# Fitting a nanobody around a loop glutamate

A glutamate sits on a loop of phosphoribosyl-AMP cyclohydrolase from Haloarcula marismortui, just past the end of a helix. It offers a binder both a charged tip for hydrogen bonding and a short carbon stem to lean on.

The target sequence: MTDVDLAFDEQEYIPAVAQDADSGDVLMLAYVTEEALRKTRETGEAHYYSRSRDELWHKGGTSGHTQAVKEVRVDCDGDALLYIVDQTGGACHTGYESCFHRTVDGETVGEQVFDPDDVY

The starting nanobody: QLQLVESGGGLVQPGGSLRLSCEASGFTSDILADYWYRQAPGKQRELVAFITKSGYIGYADSVKGRFTISRDNAKNTVYLQMNSLRPEDTAIYYCVTTVYISNRYDRYWGKGTPVTVSS

Predicted starting complex, target first:
């Protein structure tokens, strides 16, 4: 239960941004159902809803590259979440710390922090 | 405040079994969840298994069906039963506990217990 109203009455999912607690970098954006938030708060590890798989998604639960939550914040309208996390390994299946590692013109930014062939 | 002591690691042959223990002491009433993480040389640490206060349990795919996490609340102790061990399971295994206090999650890590699986 939260002390703030979240938009789950109007929306099945709300977006959540994961931000690295140490660097402040944005790691990823995904969607969260009420259940996914409940599991995040219960475990202290980020859970999302995978719309493509239609299922609860414990980020890193299979790979081991989990996001340990330090704090969960809510935007001013109650329709988005910020997960402040310590990321084990990298947030992106491509081996980068952040899923936002390409510019719209195709240039890579940041560094690969693991070889995805060793993990996935 | 919260202190974690792992035990039960060692050298074992492939196919063998070990049981790791993690005893928590200090302020244990705020514990939300307990975890086993591992780190092999030159690799990133990875989640192995977790168990929450409410009984929600998860495993990494690499250990499903071989490892079992459990908790004895009377002893404030979390166990990892490791069966059918493989050389790939060789790592330092860390007990990790998350507490929730004052709108923040805090994590406590044990010092680790080494596990070596080799013929």
């Amino acid at each position: 239960m939260t002390d703030v109203d979240l938009a789950f009455d109007e929306q099945e999912y709300i977006p959540a941004v994961a931000q690295d607690a140490d660097s402040g970098d944005v790691l990823m954006l995904a969607y969260v159902t009420e259940e996914a938030l409940r599991k995040t708060r219960e475990t202290g590890e980020a859970h999302y809803y995978s719309r493509s798989r239609d299922e609860l998604w414990h980020k890193g639960g299979t790979s081991g590259h989990t996001q340990a939550v330090k704090e969960v914040r809510v935007d001013c309208d109650g329709d988005a979440l910020l997960y402040i996390v310590d990321q084990t390994g990298g947030a992106c299946h491509t081996g980068y710390e952040s899923c936002f590692h390409r510019t719209v013109d195709g240039e890579t930014v940041g560094e690969q922090v693991f070889d995805p062939d060793d993990v996935y | 405040q919260l202190q974690l002591v792992e035990s039960g690691g060692g050298l074992v042959q492939p196919g063998g079994s070990l049981r790791l223990s993690c005893e928590a002491s200090g302020f244990t009433s705020d514990i939300l969840a307990d975890y086993w993480y591992r780190q092999a040389p030159g690799k990133q640490r990875e989640l192995v298994a977790f168990i929450t206060k409410s009984g929600y349990i998860g495993y990494a795919d690499s250990v499903k069906g071989r490892f079992t996490i459990s908790r004895d609340n009377a002893k404030n102790t979390v166990y990892l039963q490791m069966n059918s061990l493989r050389p790939e399971d060789t790592a330092i295994y860390y007990c990790v506990t998350t507490v929730y206090i004052s709108n923040r999650y805090d994590r406590y890590w044990g010092k680790g217990t080494p596990v070596t699986v080799s013929s």

That residue is target Glu45, and the nanobody meets it with Tyr35, Tyr37 and Arg107, numbered sequentially rather than by an antibody scheme. All structures and outcomes here are model predictions, so experiments might disagree. Each mutant is built on and compared with the reference, the best design so far.

## 1. Thr98Val

What does valine do at binder Thr98, a CDR3 residue with no lasting target contact?

Prediction: The mutant scores about level with the reference and is not kept. Val98 only grazes target Thr43, while contacts elsewhere are both gained and lost.

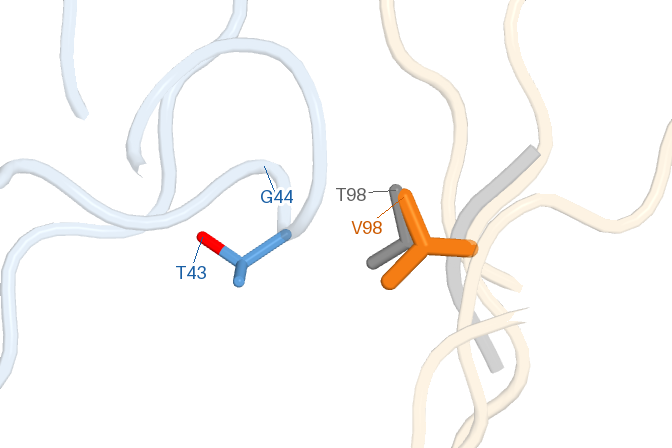
Thr98Val near target Thr43 and Gly44, with the old side chain gray, the new one orange and target residues blue. Here and below, any dashes link polar atoms that lie close in one sampled model; the text goes by what most predictions agree on, which may be fewer bonds.

## 2. Leu32Tyr + Thr98Val + Asn103Ser

Binder Leu32 in CDR1 brushes target Arg41 and Glu42, and Asn103 in CDR3 brushes target Lys70 and Glu71. What if both change along with Thr98?

Prediction: This combination scores far below the reference. No reliable bound arrangement emerges, and the faint original contacts do not explain why.

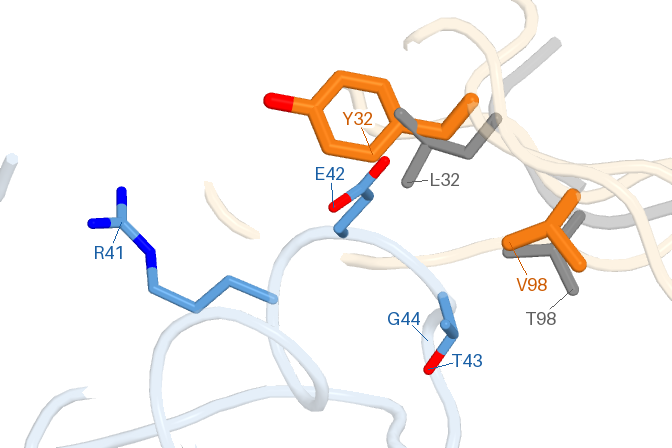
Leu32Tyr + Thr98Val with target Arg41, Glu42, Thr43 and Gly44.

## 3. Leu32Tyr + Val99Ile + Ser102Gly

What if Leu32Tyr comes instead with mutations at CDR3's Val99 and Ser102, neither in steady contact with the target?

Prediction: It roughly ties, so the reference stays. Tyr32 skims the same residues as leucine, and binder Tyr56 stops resting on target Glu42.

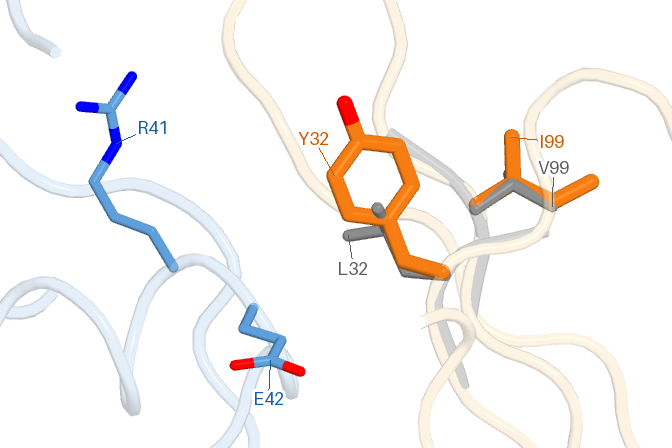
Leu32Tyr + Val99Ile with target Arg41 and Glu42.

## 4. Tyr59Trp

Binder Tyr59 in CDR2 just reaches target Gly61. How does a larger ring fare?

Prediction: Tryptophan scores below the reference, and the binder's placement becomes uncertain. With so little contact to lose, the cause may lie within the nanobody.

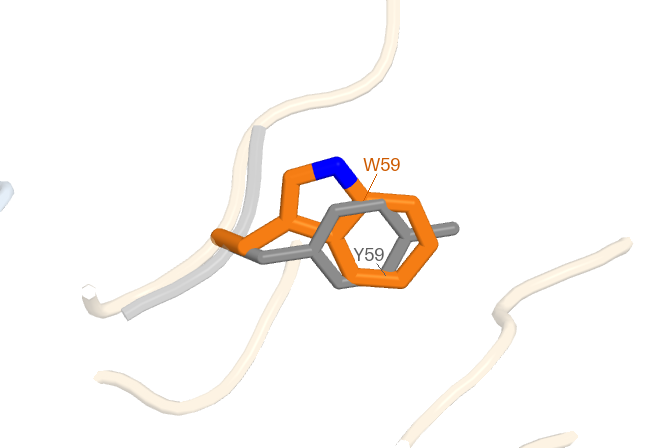
Tyr59Trp, with no target residue close enough to draw.

## 5. Ser54His

Binder Ser54 in CDR2 hydrogen-bonds to Glu42 on the target helix. What happens with histidine?

Prediction: The mutant scores far below the reference, without a dependable pose. Histidine can also donate a hydrogen bond, but its ring probably cannot fit where the small hydroxyl does.

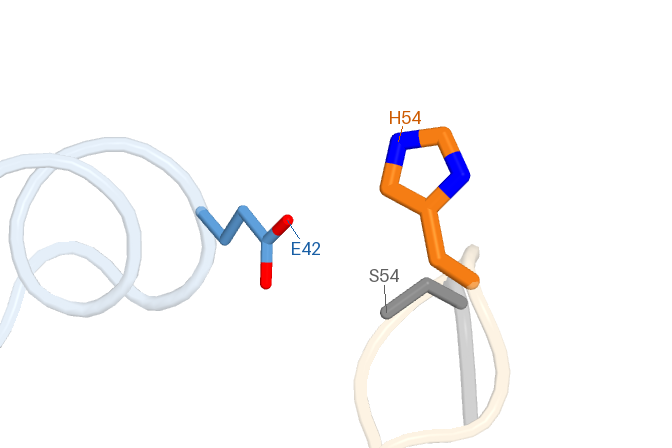
Ser54His beside target Glu42.

## 6. Tyr35Asn + Tyr56Asp + Tyr105Ala

Binder Tyr35 hydrogen-bonds to target Thr43's backbone and leans on Glu45. Binder Tyr56 covers target Lys39, Glu42 and Thr43 and bonds to His47. Binder Tyr105 lies across target Arg41, Gly44, Val69 and Lys70. What do smaller residues do here?

Prediction: Together they score far below the reference, with no convincing complex. Lost aromatic packing is a likely cause, though no single mutation can be blamed.

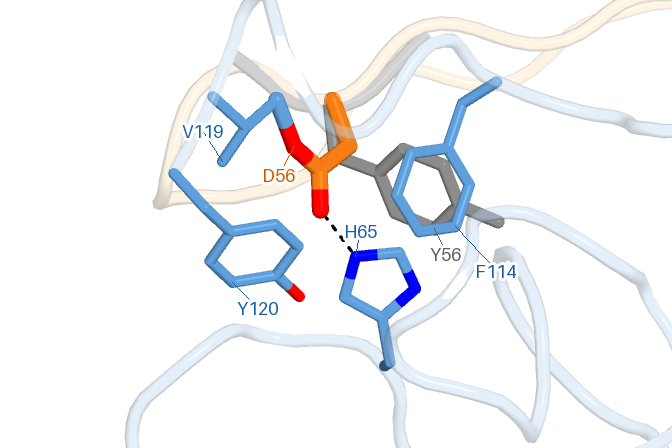
Tyr56Asp, with the old binder laid onto the new pose, near target His65, Phe114, Val119 and Tyr120.

## 7. Ala33His + Ser54His + Arg104Glu

Binder Ala33 sits against target Thr43, and binder Arg104 grazes target Lys70 and Glu71. What if their mutations accompany Ser54His?

Prediction: The trio scores far below the reference and has no trustworthy pose. Ser54His does that alone, so the other mutations' effects remain unknown.

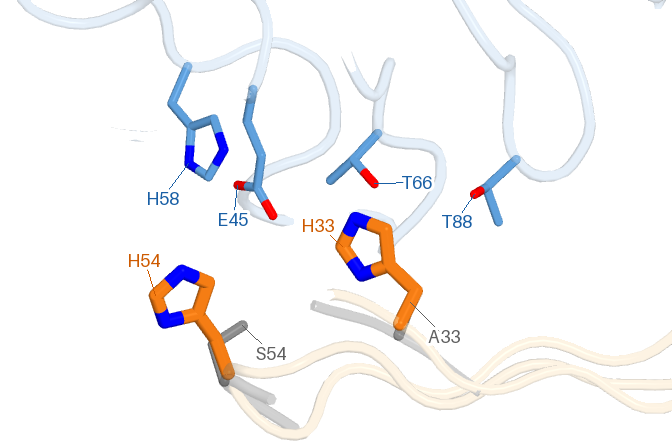
Ala33His + Ser54His, with the old binder laid onto the new pose, near target Glu45, His58, Thr66 and Thr88.

## 8. Ala33Asn

Binder Ala33 in CDR1 offers target Thr43 just a methyl side chain. How does an amide compare?

Prediction: Asparagine scores far below the reference, leaving the docking unresolved. The space against the helix may be too tight for a longer, polar group.

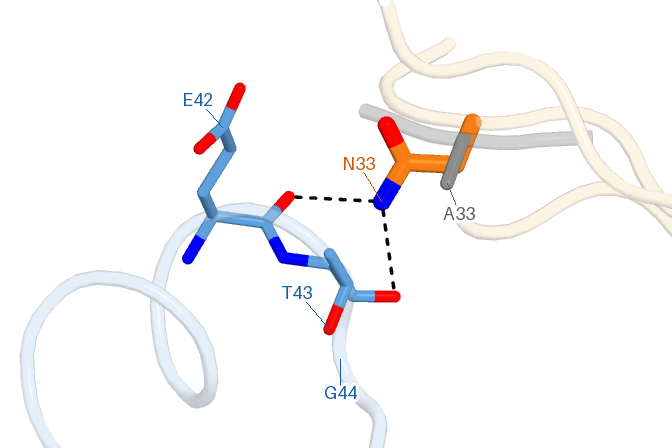
Ala33Asn with target Glu42, Thr43 and Gly44.

## 9. Tyr35His

What does a smaller ring do at CDR1's Tyr35, which touches target Thr43 and Glu45?

Prediction: Histidine scores on a par with the reference and is not carried forward. It rests on and hydrogen-bonds to target Glu45, giving up the Thr43 bond. Binder Arg107 exchanges its Glu45 salt bridge for bonds to the target backbone at Gly44 and Val69, so gains may offset losses.

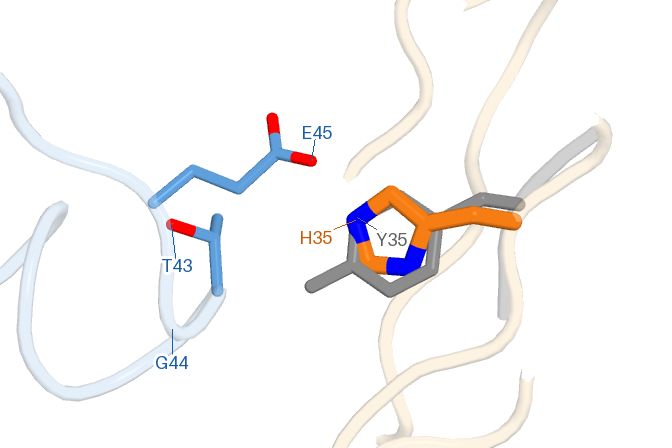
Tyr35His with target Thr43, Gly44 and Glu45.

## 10. Ala33Tyr

How does an aromatic side chain fare where binder Ala33 meets target Thr43?

Prediction: Tyrosine scores far below the reference, with no clear binding mode. Asparagine and tyrosine differ chemically but are both bigger than alanine, which suggests a size limit.

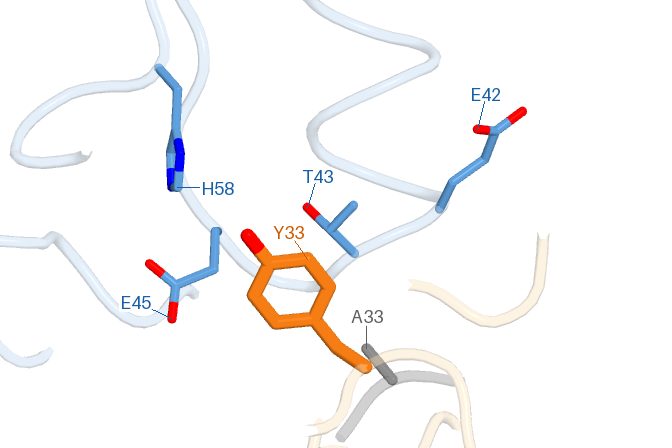
Ala33Tyr with target Glu42, Thr43, Glu45 and His58.

## 11. Tyr56His + Arg104Asp + Tyr105Glu

Binder Tyr56 lies on the target helix, while binder Arg104 and Tyr105 sit by target Lys70. What comes of a histidine and two acids?

Prediction: The result scores far below the reference and cannot be placed reliably. Acids might seem suited to target Arg41 and Lys70, but charge may be a poor substitute for tyrosine's broad surface. The individual effects cannot be separated.

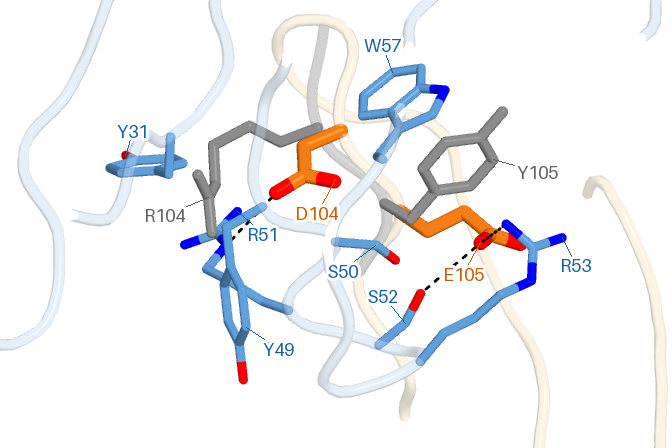
Arg104Asp + Tyr105Glu, with the old binder laid onto the new pose, near target Tyr49, Arg51, Arg53 and Trp57.

## 12. Leu32Tyr

Binder Leu32 lightly touches target Arg41 and Glu42. What does tyrosine do there by itself?

Prediction: Alone, it scores far below the reference, with an uncertain pose. It is tolerated alongside Val99Ile + Ser102Gly, so context appears to matter in a way the contacts do not explain.

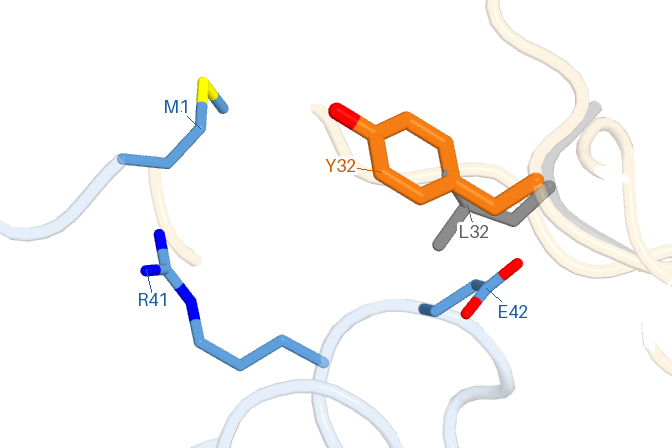
Leu32Tyr with target Met1, Arg41 and Glu42.

## 13. Leu32Lys + Thr52Ala + Val99Ile

Binder Thr52 in CDR2 hydrogen-bonds to target Glu42 and presses against it and Thr43. What if it shrinks while the peripheral Leu32 and Val99 also change?

Prediction: This mutant scores above the reference and replaces it, carrying all three mutations forward. Ala52 loses the hydrogen bond, Lys32 only skims target Arg41 and Glu42, and Ile99 makes no lasting contact. Among other shifts, binder Phe50 settles on target Thr43 and binder Ser54 on target Glu42. Alanine may let its neighbours approach, or lysine may complement the glutamate's charge, but neither is tested alone.

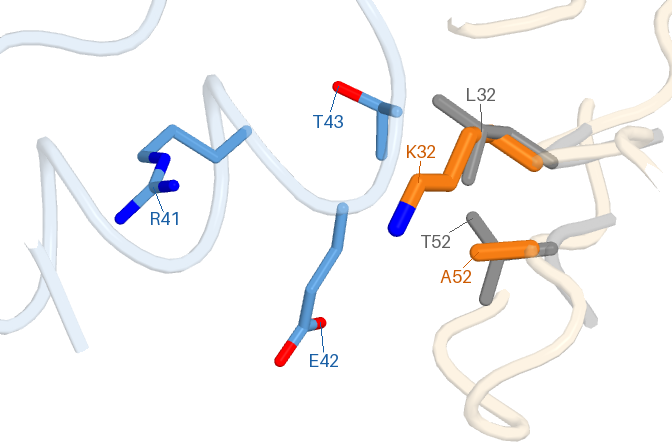
Leu32Lys + Thr52Ala with target Arg41, Glu42 and Thr43.

## 14. Arg107Tyr

Binder Arg107 in CDR3 forms a salt bridge with target Glu45 and rests on target Ala68. How does an uncharged ring compare?

Prediction: Tyrosine scores above the reference and is kept. It hydrogen-bonds to the target backbone at Gly44 and Val69 and lies against Ala68 and Val69, while binder Leu47 gains contact with target Glu45. A rigid ring with a polar tip probably suits this patch better than a flexible charged chain.

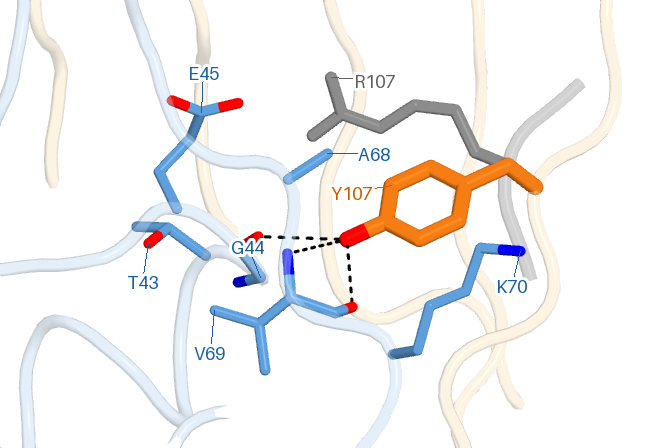
Arg107Tyr with target Gly44, Glu45, Ala68 and Val69.

## 15. Ser54Thr + Asn103Ser + Tyr107Gln

Binder Ser54 bonds to target Glu42, binder Asn103 skirts target Lys70 and Glu71, and the new Tyr107 engages the target backbone. What do other polar residues do?

Prediction: The set scores far below the reference. Thr54 keeps the Glu42 bond and Ser103 stays marginal, but Gln107 merely brushes target Ala68. Losing tyrosine's bonds and packing is the likeliest cause, although that mutation is not isolated.

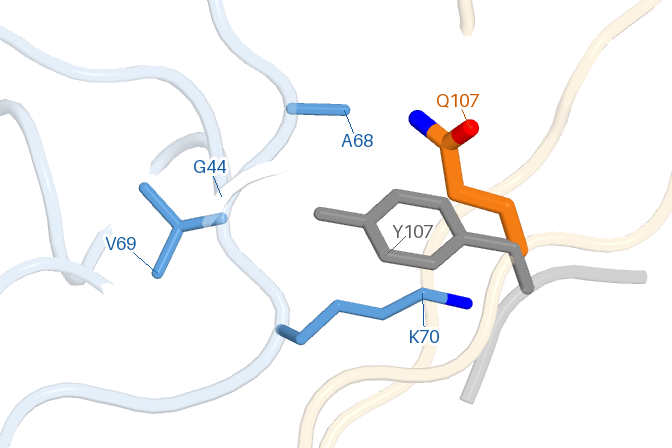
Tyr107Gln with target Gly44, Ala68, Val69 and Lys70.

## 16. Tyr35Leu

Binder Tyr35 still bonds to target Thr43's backbone and leans on Glu45. What happens with a plain hydrocarbon side chain?

Prediction: Leucine scores above the reference and is retained. It keeps the packing against target Glu45, loses the hydrogen bond and adds no new contact. It may fit the glutamate's stem more comfortably, but contacts alone do not explain the gain.

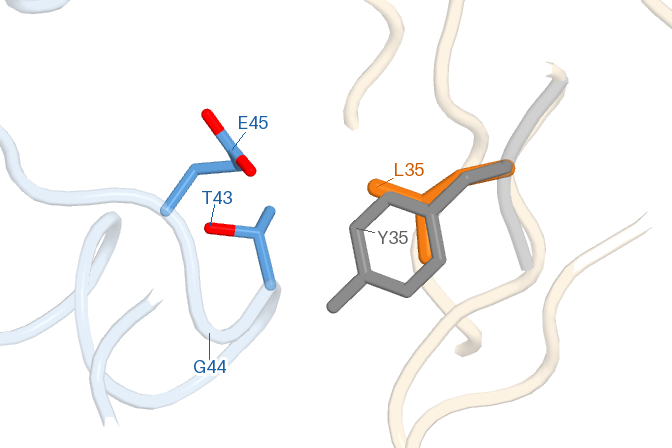
Tyr35Leu with target Thr43, Gly44 and Glu45.

## What this target wants

The best design overall is mutant 16, carrying Leu32Lys + Tyr35Leu + Thr52Ala + Val99Ile + Arg107Tyr. It scores far above the starting nanobody, and its interface is predicted with confidence.

Its sequence: QLQLVESGGGLVQPGGSLRLSCEASGFTSDIKADLWYRQAPGKQRELVAFIAKSGYIGYADSVKGRFTISRDNAKNTVYLQMNSLRPEDTAIYYCVTTIYISNRYDYYWGKGTPVTVSS

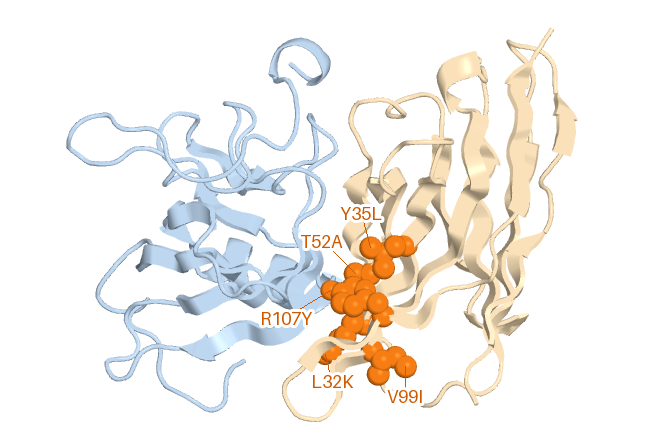
The whole final complex, with the target pale blue, the binder pale orange and side chains that differ from the start as orange spheres.

Against target Glu42 and Thr43, the predictions favor small binder residues: Ala33 for close packing and Ser54 for its hydrogen bond. Ala52 fits this pattern, though it arrives together with Lys32 and Ile99.

Around them, the favored design uses tyrosines. Binder Tyr56 covers the helix and bonds to target His47, while binder Tyr105 and Tyr107 combine packing with hydrogen bonds to the target backbone, bridging the helix end and the strand at Ala68 to Lys70. Only position 107 is tested alone.

Target Glu45 needs no salt bridge in these models. Binder Leu35 and Leu47 flank it, and Tyr37 supplies a hydrogen bond. Farther out, binder Phe50, Asp61 and Gln44 reach target His58, Thr62 and Gly89, respectively.

The predictions argue against bulk at binder positions 33 and 54, tryptophan at 59, tyrosine alone at 32, and combinations that replace the tyrosines at 56, 105 or 107 with smaller or acidic side chains.